Biochemist: Which surface does this minibinder cover on its target, a DUF3601 domain-containing protein from Bacteroidota?

Target: MENYNHLNLVPGKKYKVIKEFTDFDRQLHPVGETWLFVGTNFLPYDDGLTLHVNKDGKNIAYRLRWLDSDQGYIIDNFKKLFVEPC

Starting binder: MSEREKEELRERYKRLVEMLPRTGPEVLAILENSFREAKMLLRKAKNDEISEEEVERLKAILDYMEYIVEKALQ

A model of the two together, with the target as the first chain:
Amino acid sequence: MENYNHLNLVPGKKYKVIKEFTDFDRQLHPVGETWLFVGTNFLPYDDGLTLHVNKDGKNIAYRLRWLDSDQGYIIDNFKKLFVEPC
Amino acid sequence: MSEREKEELRERYKRLVEMLPRTGPEVLAILENSFREAKMLLRKAKNDEISEEEVERLKAILDYMEYIVEKALQ
Repeated sequence: MENYNHLNLVPGKKYKVIKEFTDFDRQLHPVGETWLFVGTNFLPYDDGLTLHVNKDGKNIAYRLRWLDSDQGYIIDNFKKLFVEPC
Repeated sequence: MSEREKEELRERYKRLVEMLPRTGPEVLAILENSFREAKMLLRKAKNDEISEEEVERLKAILDYMEYIVEKALQ
């Protein structure tokens, strides 16, 4: 399958945020936020990992940067600490 | 895994990223998954969560990426 899943989530499955986080665009993702997971892509140039979701029928991209100064902790622990299937 | 070894592997990765703009878009397409997996393994190494098998995997990935980039720049 050519869709990359850098967060080890299941494409098409609904997830709920269980630990609040802020993405690279300074957008807050509160506990209880839900969406369908679509996939991810990674751009090495800026360590950019993009989370693609479908929320209310709209495809939305949330940007994360795989760096300690940014969202590295969130990316490293996303499945374990930040979301759960719902 | 020693801190010196971690630093050496991080530098190999960083150098590959720096070389990417000198290659064509086909190289990134070939190597995107390799870059992602290497980044993940380097993060595990940083967090002291990398196994010996995973260290060998990381070295193999970096060897492959270096081969592809060098070939593309000839």

Structural biologist: It covers a ring-rich patch, the target's Y4, H6, F42, P44, Y45 and W66, and the acidic D47, D68 and D76. All structures and binding effects here are computed, not measured.

Biochemist: What does L28A/E32Q do to the binder?

Structural biologist: In helix 2, L28 touches target P44, while E32 meets target Y4 and hydrogen-bonds to the F42 backbone. The mutant is predicted to bind more weakly. Neither replacement keeps a steady contact, so either could be responsible.

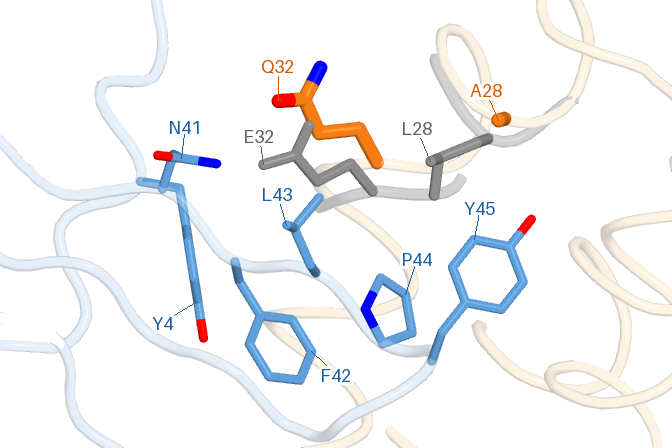
L28A/E32Q near target Y4, F42 and P44, with old side chains gray, new ones orange and target residues blue. Dashes in these pictures mark polar contacts in a single prediction; the discussion ignores those that don't recur across predictions.

Biochemist: And E32D/K39E?

Structural biologist: Besides shortening E32, this replaces helix 2's K39, which lies against target F42 and W66, salt-bridges D47 and hydrogen-bonds to the W66 backbone. Predicted binding is far weaker, with no reliable pose. Repulsion from D47 is plausible, though the mutations aren't separated.

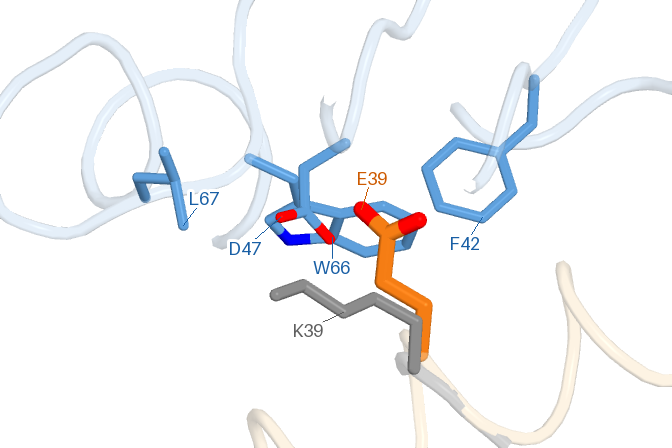
K39E, overlaid on the parent's pose, near target D47 and W66.

Biochemist: What about R43D?

Structural biologist: R43, in helix 2, rests on target W66 and G72 and pairs with D68 and D76. This mutant is predicted to bind far more weakly. No convincing complex emerges, probably because an acid now faces acids.

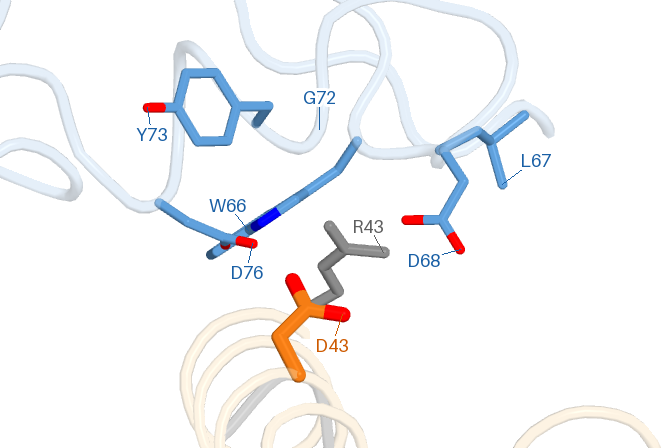
R43D, overlaid on the parent's pose, near target D68 and D76.

Biochemist: How does P21S/K39L fare?

Structural biologist: P21, in helix 1, touches target Y45, and K39 pairs with target D47. Binding is expected to be much weaker, and the pose is uncertain. Leucine cannot form that salt bridge, though the serine may also contribute.

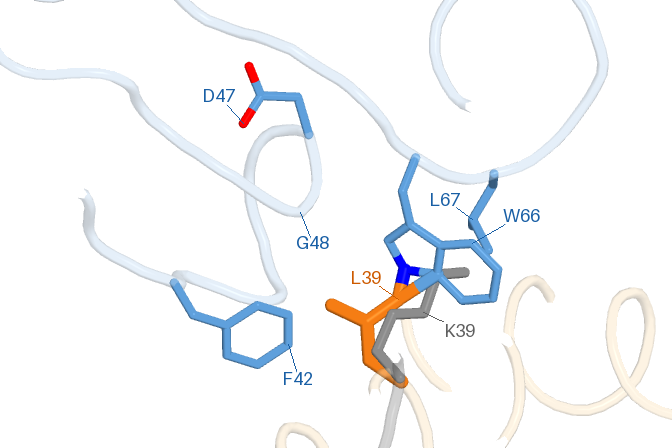
K39L beside target F42, D47 and W66.

Biochemist: And R36Y?

Structural biologist: R36, in helix 2, lies against target H6 and F42. The mutant is predicted to bind more tightly and becomes the parent. Tyrosine keeps those contacts, reaches target W66 and hydrogen-bonds to the H6 backbone, while binder N33 also bonds to H6. A ring seems to suit these aromatic neighbours.

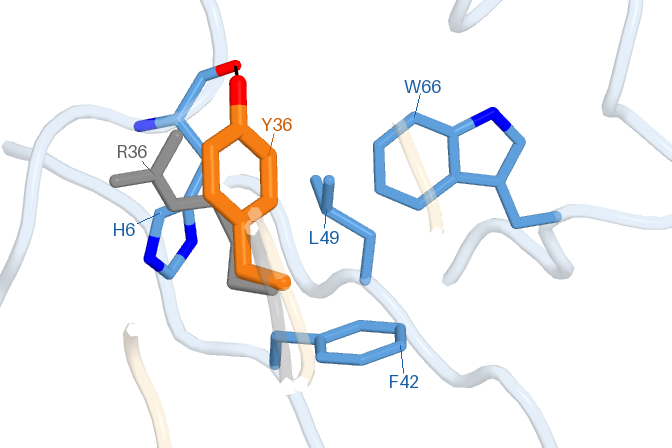
R36Y among target H6, F42 and W66.

Biochemist: What happens with Y13V/E32V?

Structural biologist: Y13, in helix 1, only grazes target F42, P44 and D47; E32 contacts target Y4 and F42. The prediction is far weaker binding. V13 has no steady contact, V32 keeps only Y4, and binder L20 leaves P44. The valines may be too short.

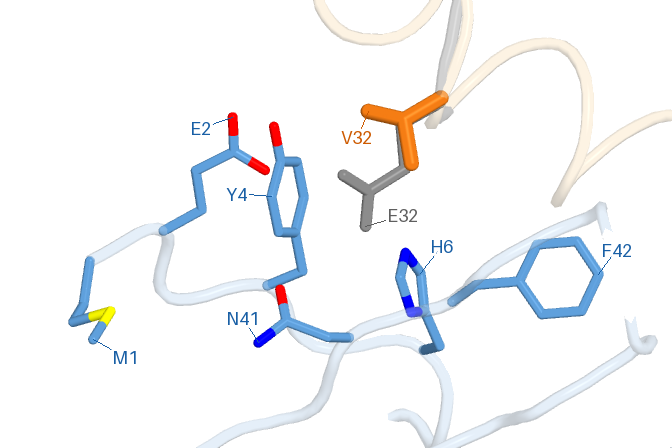
E32V near target Y4 and F42.

Biochemist: And R43L?

Structural biologist: The arginine spans target W66, G72, D68 and D76. With leucine, the design is predicted to bind far more weakly. Only the W66 contact survives there, suggesting that hydrophobic packing cannot replace the salt bridges.

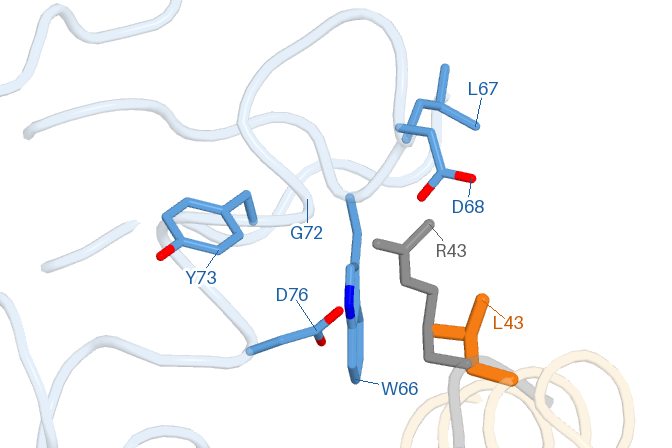
R43L near target W66, D68 and D76.

Biochemist: What does P21K do?

Structural biologist: The proline sits against target Y45. Tighter binding is predicted, so P21K joins R36Y in the parent. Lysine touches the same tyrosine, and the contacts don't explain the gain.

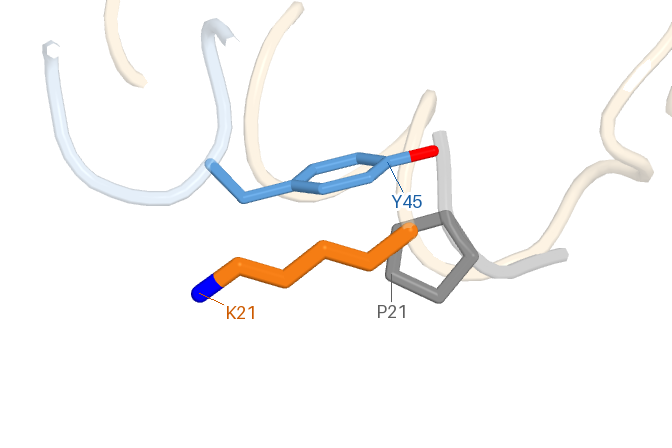
P21K beside target Y45.

Biochemist: How about Y36F?

Structural biologist: Y36 touches target H6, F42 and W66 and bonds to the H6 backbone. Predicted binding is about the same, so the parent keeps tyrosine. Phenylalanine loses the hydrogen bond but adds target L49, suggesting the hydroxyl is dispensable or the extra packing compensates.

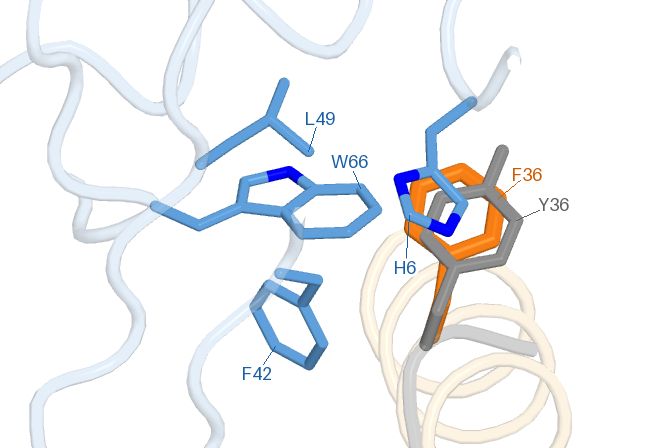
Y36F among target H6, F42, L49 and W66.

Biochemist: And K39I?

Structural biologist: K39 combines packing with polar bonds to target D47 and the W66 backbone. The mutant is predicted to bind much more weakly. Isoleucine touches target F42, D47, W66 and L67, but those bonds vanish, and binder E32 loses F42. The charged tip probably matters more than added packing.

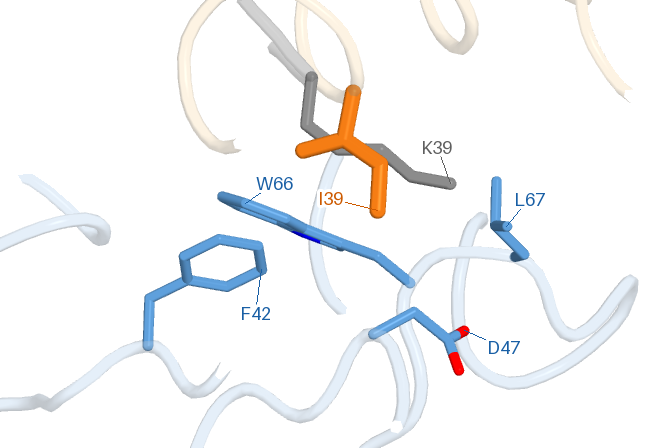
K39I near target F42, D47, W66 and L67.

Biochemist: What about L20I/R43Y?

Structural biologist: L20, in helix 1, covers target P44 and Y45, while R43 pairs with target D68 and D76. Far weaker binding is predicted, without a dependable pose. Losing the arginine could suffice, as in the single mutants; L20I's effect is unknown.

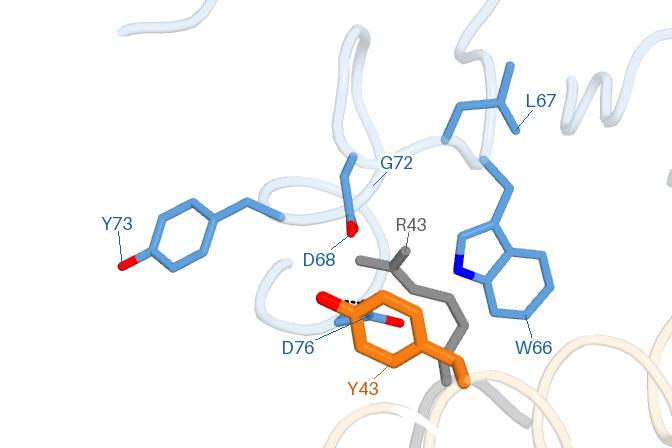
R43Y near target W66, D68 and D76.

Biochemist: And Y36N?

Structural biologist: This removes the ring lying against target H6, F42 and W66. The mutant is predicted to bind about as tightly as the parent, which stays. Asparagine touches target Y4 and F42 and hydrogen-bonds to H6. Binder M40 gains H6 too, perhaps offsetting contacts lost by binder V17 and E32. Apparently a ring isn't essential.

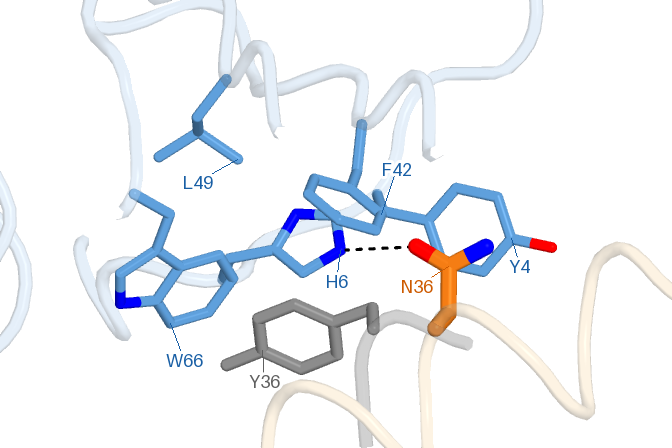
Y36N near target Y4, H6 and F42.

Biochemist: What does Y36E give?

Structural biologist: It replaces the same ring beside target H6, F42 and W66, and is predicted to bind more weakly. Glutamate bonds to H6 and touches F42 but misses W66, and binder E32 loses F42. Asparagine tolerates similar losses, so the negative charge may be the problem.

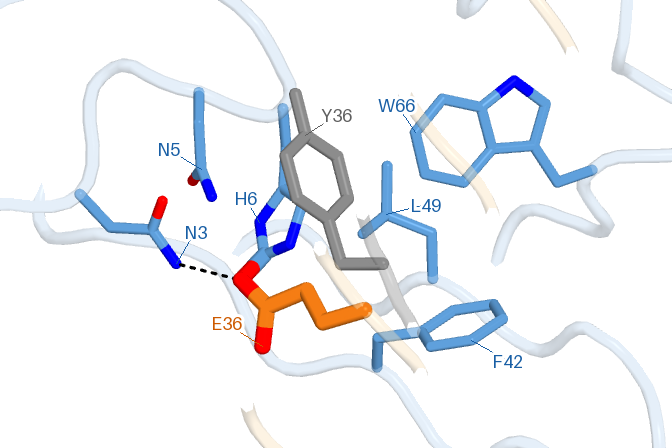
Y36E near target H6, F42 and W66.

Biochemist: And F35Q/K39I?

Structural biologist: F35, in helix 2, rests on target F42 and P44, and K39 pairs with target D47. Modelled binding is far weaker. Q35 keeps its neighbours and bonds to the P44 backbone, and binder R10 and Y13 gain polar contacts, but I39 lacks the salt bridge and binder V17 and L20 lose their packing. K39I is costly alone, so F35Q's share is unclear.

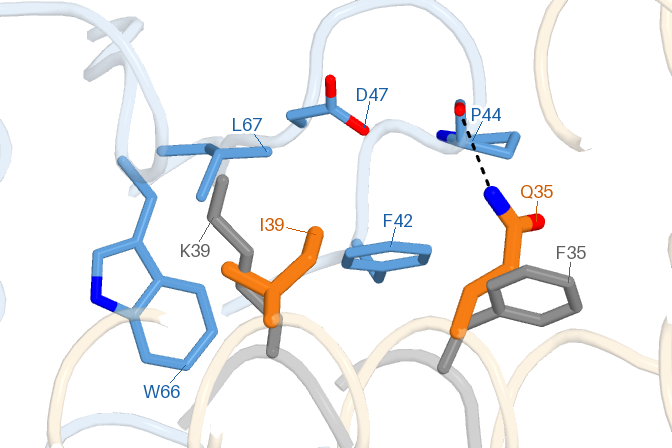
F35Q/K39I near target F42, P44 and D47.

Biochemist: How does R10K fare?

Structural biologist: In the parent, helix 1's R10 has no lasting target contact. Predicted binding is essentially unchanged, and the mutation isn't kept. Lysine likewise finds no partner and preserves the charge, which probably explains it.

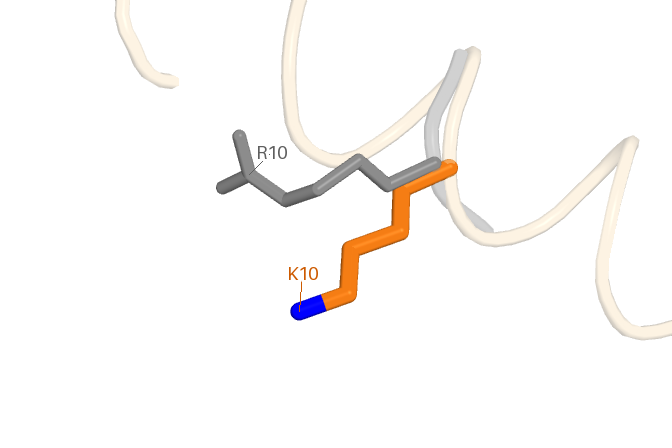
R10K, with no target residue close enough to draw.

Biochemist: And E32L/N47R?

Structural biologist: E32 touches target Y4 and bonds to the F42 backbone; N47, further along helix 2, now only brushes target D76. This mutant is predicted to bind more tightly and becomes the parent. L32 settles against target P44 and R47 salt-bridges D76, although binder N33 loses target Y4 and H6. Hydrophobic packing, charge pairing or both could explain the gain.

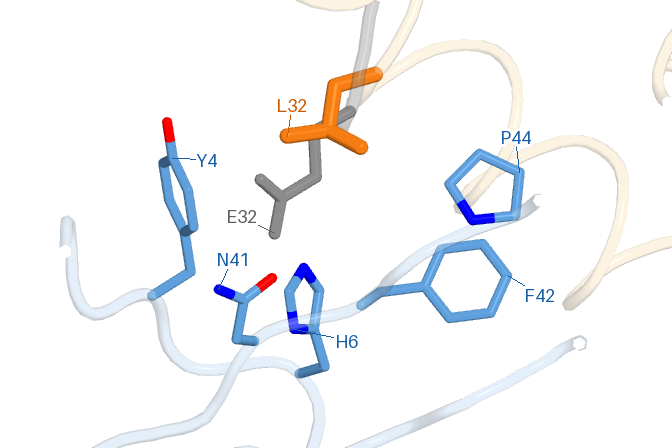
E32L near target Y4, F42 and P44.

Biochemist: Which design is best overall?

Structural biologist: The one carrying P21K/E32L/R36Y/N47R, predicted to bind far more tightly than the start: MSEREKEELRERYKRLVEMLKRTGPEVLAILLNSFYEAKMLLRKAKRDEISEEEVERLKAILDYMEYIVEKALQ

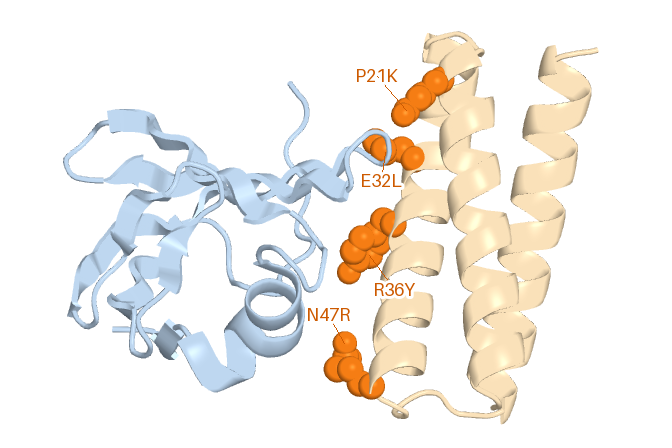
The final complex, with the target pale blue, the binder pale orange and the mutated side chains as orange spheres.

Biochemist: So what does this target want from a binder?

Structural biologist: The predictions favor long, positive side chains facing its acids: binder K39 at target D47, and binder R43 at target D68 and D76. Binder K46 and R47 extend that pairing, though neither is tested alone.

Beside them, the favored design covers target P44 and Y45 with hydrophobic V17, L20, L28, L32 and F35, and target W66 with M40. Binder position 21 prefers lysine to proline, and position 36 suits uncharged tyrosine, phenylalanine or asparagine over arginine or glutamate.

Above all, the predictions argue against acidic or hydrophobic replacements at binder positions 39 and 43. Shrinking the side chains at 13, 28 or 32 also looks risky, though that evidence comes only from paired mutations.